Nanobody mutations against an Ekhidna response regulator receiver domain

The target is a response regulator receiver domain-containing protein from Ekhidna.

Target sequence: MKKRIVLIDDDKQTNFLNKLTIERSNVVDEVVIFSSPLEALDYLNKRPDEEKGSLILLDINMPVMDGWEFLRLYATKNQNKAVDKVVMLTSSIDPRDQKLAEENVLVSDLKFKPLSLRMINEIVKLLLK

Starting nanobody sequence: ELQLVESGGGLVQAGGSLTVSCAASGFIPYVDVEGWSRQAPGKERELVAAISRGGSAEYADTVKGRFTISRDNAKNTLYLQMNSLKPEDTAMYYCAKFKLTEDGVDTYWGQGTQVTVSG

Backbone model:
């Protein structure tokens, strides 16, 4: 099974740097990037079975559709078949985001941007379970 | 200690071209990515072009096809060729270097050079 990370963040600079960090860590087979949450949702909903079980890195602060609204929509089509692991990304400390992450059964962790090599090594372990 | 000095900014008419450059001197650390960001008044800083250590370049959609990033390793100089300039390209342009680390991303910025596009 391929180890895959799906990056969802409207900020193209953040996506570029995060992709390079993930590639440098050399711990996954593929990185798929979306700067549009709607395109990401379409991709995740249409995946073949062999592509399911990805690590999803989901930005909270996106215009129009934030990460929490994205996750709500994702859950409507993926709750019974979801083997993905979701890690929420944030640029700032907000106690409401920490509480939402703790309360959502689909969320495995909350991390601060930008991604570091240490963070990638930690969160990829979610794919081993 | 790393010093990054941009030059080549100025006033240019819409449709014109300009090249800005960034000379690196002092202790030049290993970095993974070099690039150009810009900031217009009242706007957030935006990365418009980047080049990896391996030579792969990436551009913001708003400048793709018009801007070209390049690097002269012998002179430790990064260039941005800007063609078909538009008034919305008016901004302070900053050279940047990015080093990926265990704890994050180390970022080095220059002082900036102003590009103003009229007409």
């Amino acid at each position: 099974m391929k180890k895959r990370i799906v990056l969802i963040d409207d900020d193209k600079q953040t996506n570029f740097l995060n992709k390079l960090t993930i590639e440098r860590s050399n711990v996954v087979d593929e990185v798929v990037i979306f700067s549009s949450p709607l395109e990401a949702l379409d991709y995740l909903n249409k995946r073949p079975d062999e592509e399911k079980g990805s690590l999803i890195l989901l930005d909270i602060n996106m215009p129009v559709m934030d990460g929490w609204e994205f996750l709500r929509l994702y859950a409507t089509k993926n709750q019974n078949k979801a083997v993905d692991k979701v890690v929420m990304l944030t640029s700032s400390i907000d106690p409401r985001d920490q509480k939402l992450a703790e309360e959502n059964v689909l969320v495995s962790d909350l991390k601060f941007k930008p991604l570091s090599l240490r963070m990638i090594n930690e969160i990829v372990k979610l794919l081993l379970k | 200690e790393l010093q990054l000095v941009e030059s080549g900014g100025g006033l240019v008419q819409a449709g014109g071209s300009l090249t800005v450059s960034c000379a690196a001197s002092g202790f030049i650390p290993y970095v993974d990515v070099e690039g150009w960001s810009r900031q217009a008044p009242g706007k957030e800083r935006e990365l418009v072009a980047a080049i990896s250590r391996g030579g792969s370049a990436e551009y913001a959609d708003t400048v793709k096809g018009r801007f070209t990033i390049s690097r002269d390793n012998a002179k430790n100089t990064l260039y941005l060729q800007m063609n078909s300039l538009k008034p919305e390209d008016t901004a302070m342009y900053y050279c940047a270097k990015f080093k990926l680390t265990e704890d994050g991303v180390d970022t080095y910025w220059g002082q900036g050079t102003q590009v103003t596009v009229s007409g």

Every structure and change in binding described here is a computed prediction, and none is a measurement.

The first mutant, E58F in CDR2, is predicted to boost binding. The glutamate rests against target F16 alone, whereas the phenylalanine also reaches K12 and Q13 on the same helix. The ring probably covers this surface better, enough to outweigh a lost contact between binder F98 and target L17. E58F is carried forward.

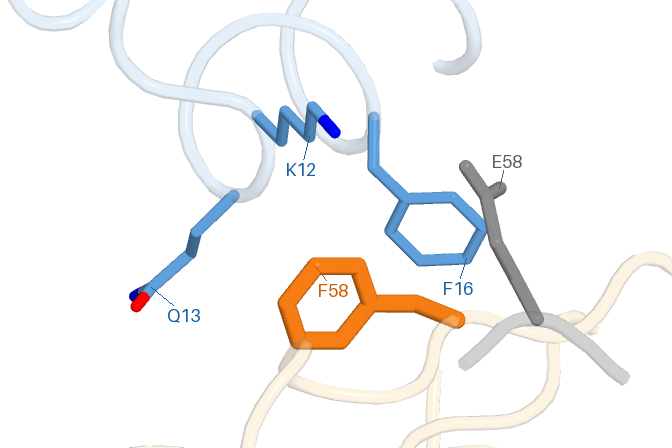
E58F is shown with the old side chain in gray, the new one in orange, and target K12, Q13 and F16 in blue. Dashes in these pictures mark polar contacts in a single prediction; the description keeps to bonds found in a majority of the models.

G104L, in CDR3, is predicted to diminish binding sharply relative to the best design so far. The glycine only grazes target P114 and S116, yet with leucine the complex cannot be modelled reliably. The loop may need glycine's small size or its backbone flexibility, so G104 stays.

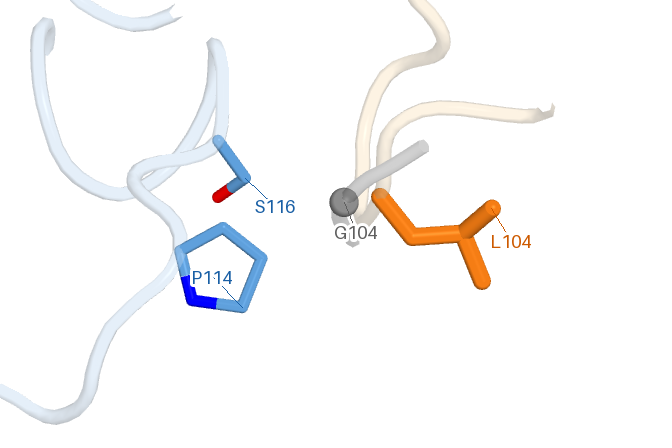
G104L is shown beside target P114 and S116.

Pairing T101I with D103Y in CDR3 is predicted to diminish binding. Binder T101 shares a backbone hydrogen bond with target L117, and binder D103 forms a salt bridge with target R118. The mutant has no dependable structure. Tyrosine cannot replace the negative charge, which is a plausible cost, but isoleucine may contribute too. Neither is kept.

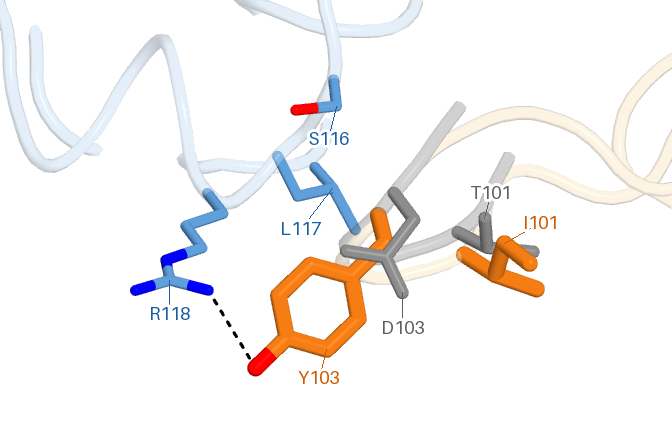
T101I and D103Y appear with target S116, L117 and R118.

A mutant with V33W in CDR1 and S56L in CDR2 is predicted to diminish binding greatly. The valine lies against target F16, which the serine just brushes. Two larger side chains might crowd that ring, though the mutant's placement is too uncertain to tell. Both mutations are dropped.

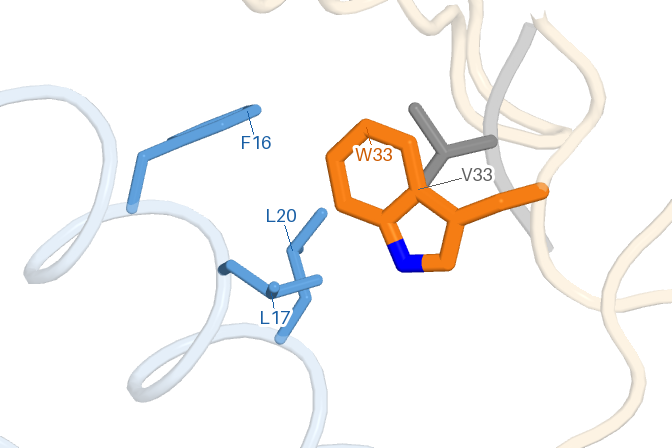
V33W is drawn near target F16, L17 and L20.

Together, L100S and G104H in CDR3 are predicted to diminish binding by a wide margin. Binder L100 sits against target L20 and T21, a surface that a small polar serine would probably cover poorly. Histidine also replaces the glycine that seemed sensitive earlier. No trustworthy complex emerges, and the pair is discarded.

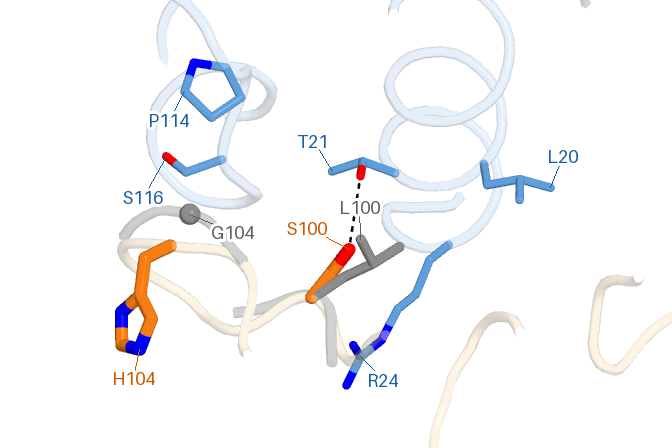
L100S and G104H are shown with target L20, T21, R24, P114 and S116.

Y30M in CDR1, combined with F58Q in CDR2, is predicted to diminish binding severely. Binder Y30 hardly meets target R24, while binder F58 spans target K12, Q13 and F16. Losing the ring at 58 seems the likelier cause, but the mutations come together and the new contacts are uncertain. Both aromatic residues stay.

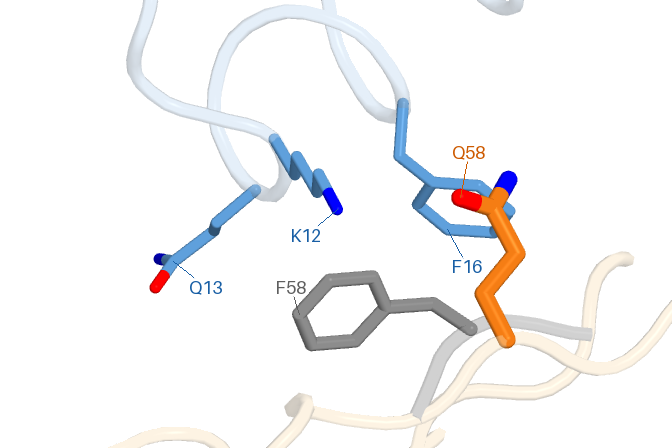
F58Q is shown by target K12, Q13 and F16, with the mutant laid onto the earlier design's pose.

Introducing S52Y in CDR2 and G104N in CDR3 is predicted to diminish binding steeply. Binder S52 fits against target L20, where a tyrosine may lack room, although losing G104 could be enough by itself. The mutant settles into no convincing arrangement and is set aside.

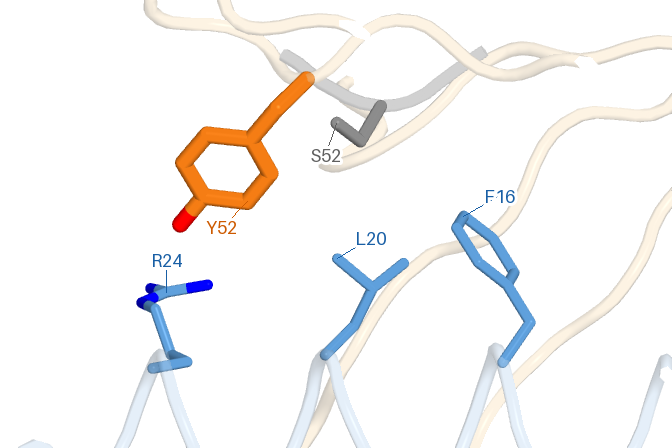
S52Y appears alongside target F16, L20 and R24.

On its own, D32K in CDR1 is predicted to diminish binding greatly. The aspartate lies against target R24 and forms a salt bridge with it. The mutant cannot be placed reliably, but lysine would presumably turn that attraction into repulsion between positive charges. D32 is retained.

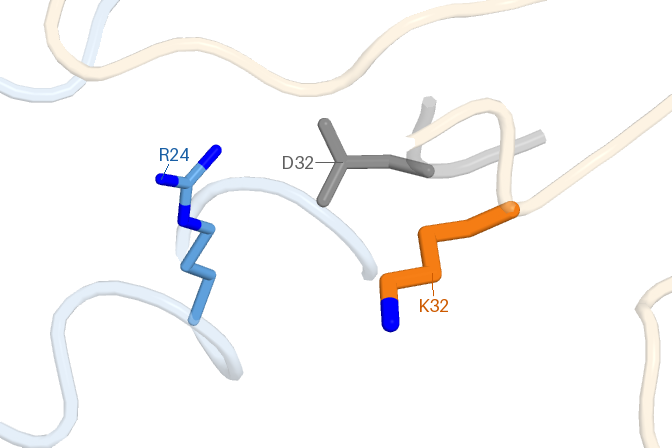
D32K is shown next to target R24.

The CDR2 mutation A50V is predicted to diminish binding sharply. Alanine's methyl group presses against target F16, and valine leaves no credible model of the complex. Such a large effect from two extra carbons suggests a tight space, where added hydrophobicity cannot make up for a poor fit. Alanine stays.

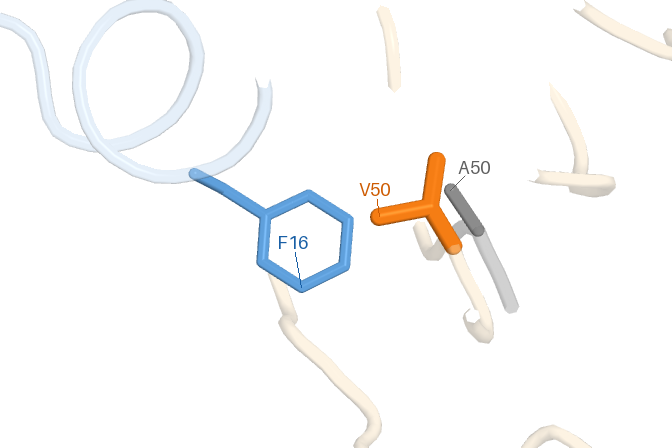
A50V is drawn with target F16.

L100I and V105I, both in CDR3, are predicted to boost binding greatly. Binder I100 keeps leucine's contacts with target L20 and T21 and adds R24 and L117. Binder I105 reaches target L17, where the valine has no lasting contact. Branching nearer the backbone may suit position 100, and extra length may suit 105, but their shares cannot be separated here. Both join E58F in the best design so far.

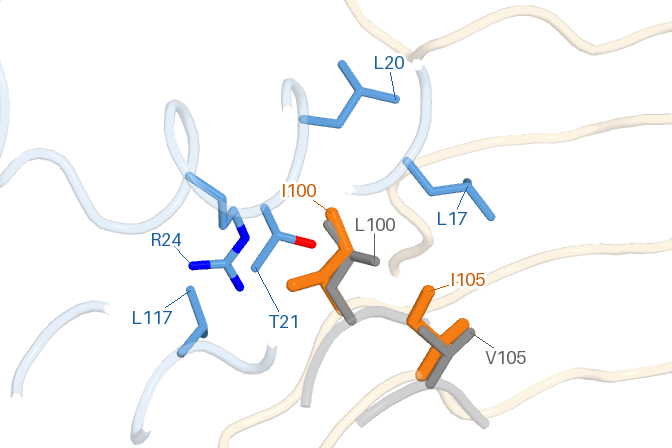
L100I and V105I are shown among target L17, L20, T21, R24 and L117.

Combining F58Y with the reversal I100L is predicted to diminish binding. Tyrosine meets the same target residues as phenylalanine, but leucine gives up target R24 and L117. Elsewhere, binder V33 loses target F16, and binder I105 loses target L17. This points toward shape at position 100, without excluding a cost from tyrosine's hydroxyl. F58 and I100 remain.

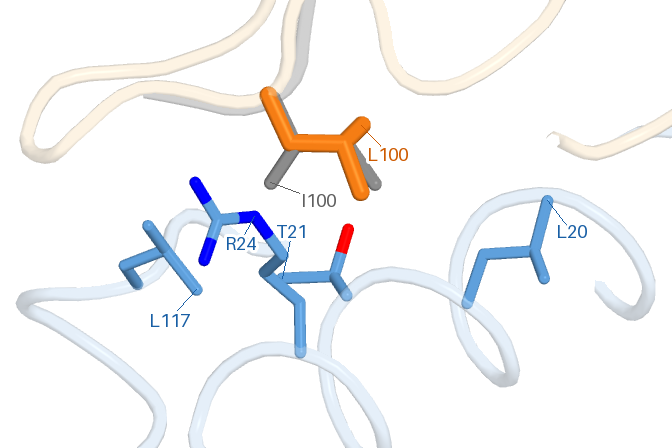
I100L appears with target L20, T21, R24 and L117.

The CDR3 pair I100V and E102D is predicted to diminish binding severely. Valine holds on to target T21 and L117 but no longer reaches L20 or R24. Aspartate keeps the backbone hydrogen bonds to target S116 and R118 and leans on R118, yet loses glutamate's additional hydrogen bond to that residue's backbone. Binder V33 gains target L20, apparently too little to offset two shortened side chains. Neither mutation is kept.

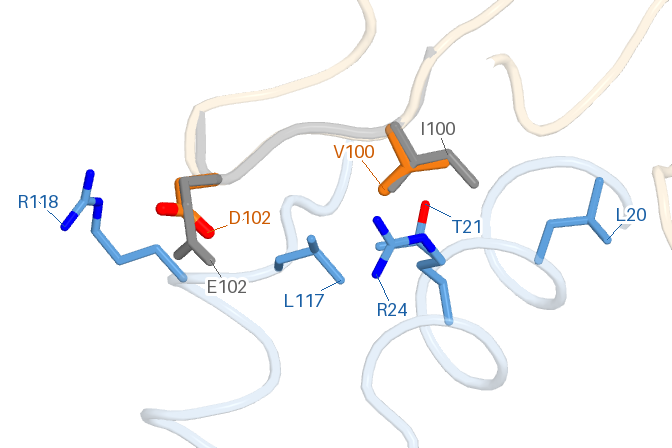
I100V and E102D are drawn with target L20, T21, R24, L117 and R118.

S56G in CDR2 with G104Y in CDR3 is predicted to diminish binding by a large amount. Position 56 skims target F16 both before and after. Tyrosine trades glycine's faint contact with target L115 and S116 for nothing stable, and the backbone hydrogen bond between binder T101 and target L117 disappears. A bulky residue at 104 may distort the loop. The mutant is dropped.

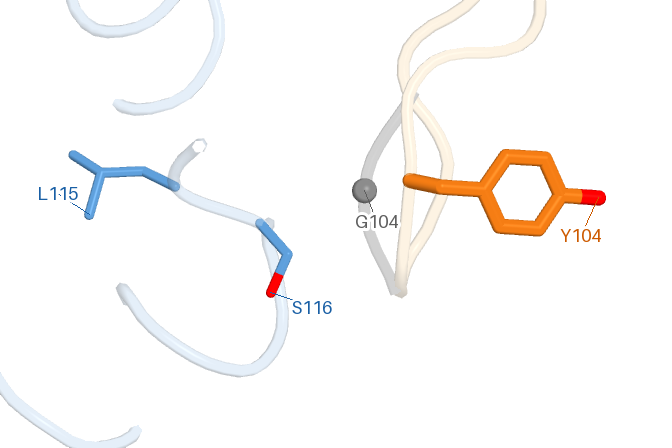
G104Y is shown near target L115 and S116.

A mutant carrying A57T in CDR2 and F98G in CDR3 is predicted to boost binding. Its direct contacts do not explain why: position 57 only grazes target F16 either way, and neither residue at 98 engages the target consistently. The effect may be indirect, since binder V33 now meets target L20 and binder E102 settles against target R118. Both mutations enter the best design so far.

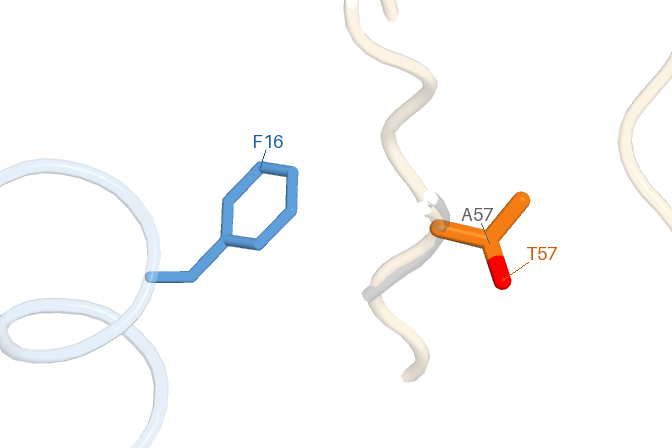
A57T appears beside target F16.

Making F58Q and I100L together is predicted to diminish binding steeply. Glutamine retains target F16 but loses K12 and Q13, while leucine retains target L20 and R24 but loses T21 and L117. Binder V33 also parts from target F16. Thinner packing in both regions probably accounts for the decline, and the pair is rejected.

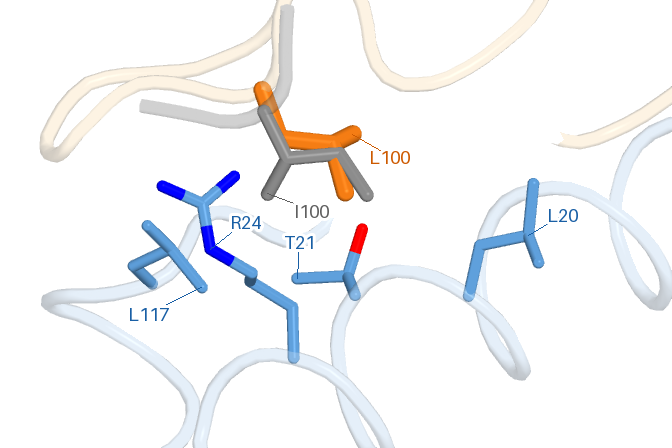
I100L is shown against target L20, T21, R24 and L117.

V33E plus F58W is predicted to diminish binding greatly. Glutamate still touches target L20 but loses F16, and binder E102 stops packing against target R118. Tryptophan covers the same target residues as phenylalanine. A charge beside a hydrophobic patch is a likely penalty, although the larger ring may also fit less well. Neither is adopted.

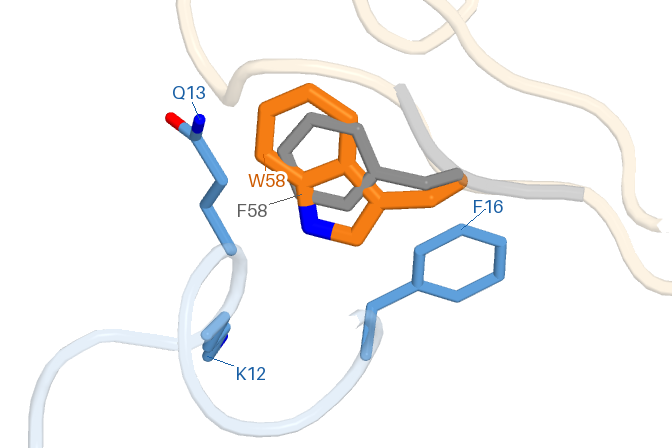
F58W is drawn with target K12, Q13 and F16.

Joining S56W to G104Y is predicted to diminish binding. Where serine just brushes target F16, tryptophan lies against the target's F16, K19 and I33. Binder Y104 again finds no stable partner. The backbone hydrogen bond with target L117 shifts from binder T101 to E102, and binder I105 loses target L17. Disturbing CDR3 may outweigh any benefit from tryptophan, which is not tested alone. The mutant is set aside.

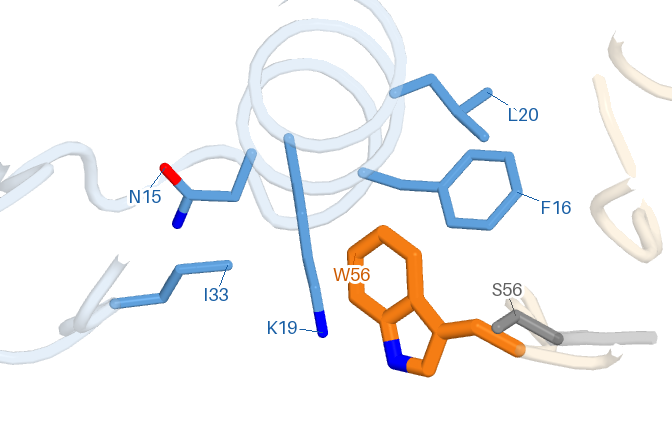
S56W is shown with target N15, F16, K19, L20 and I33.

The best design overall carries A57T, E58F, F98G, L100I and V105I, which together are predicted to boost binding greatly over the start. Its interface is modelled with confidence.

Final sequence: ELQLVESGGGLVQAGGSLTVSCAASGFIPYVDVEGWSRQAPGKERELVAAISRGGSTFYADTVKGRFTISRDNAKNTLYLQMNSLKPEDTAMYYCAKGKITEDGIDTYWGQGTQVTVSG

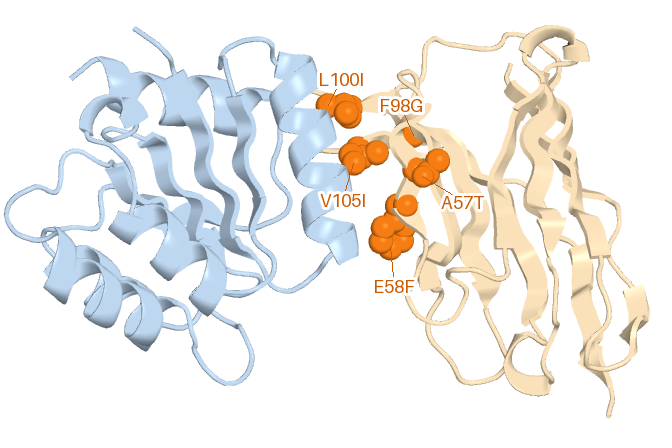
The whole final complex has the target in pale blue, the binder in pale orange, and side chains that differ from the start as orange spheres.

Against this target, the predictions favor closely fitted hydrophobic side chains along the helix running from K12 to R24. Phenylalanine at binder position 58 covers target K12, Q13 and F16, while the binder's compact V33, A50 and S52 fit around target F16 and L20. Isoleucine at 100 spans that helix and target L117, and isoleucine at 105 reaches target L17. Binder T57 and G98 are favored as a pair, for unclear reasons.

The predictions also favor acidic partners for the target's arginines, with binder D32 facing R24 and binder D103 facing R118. CDR3 keeps glycine at 104 and a shape that lets T101 and E102 hydrogen-bond along target S116 to R118. The changes to avoid are a positive charge at binder position 32 and added bulk at 50 or 104. On the weaker evidence of paired mutations, the predictions also disfavor charge or bulk at 33, glutamine at 58 and a shorter side chain at 100.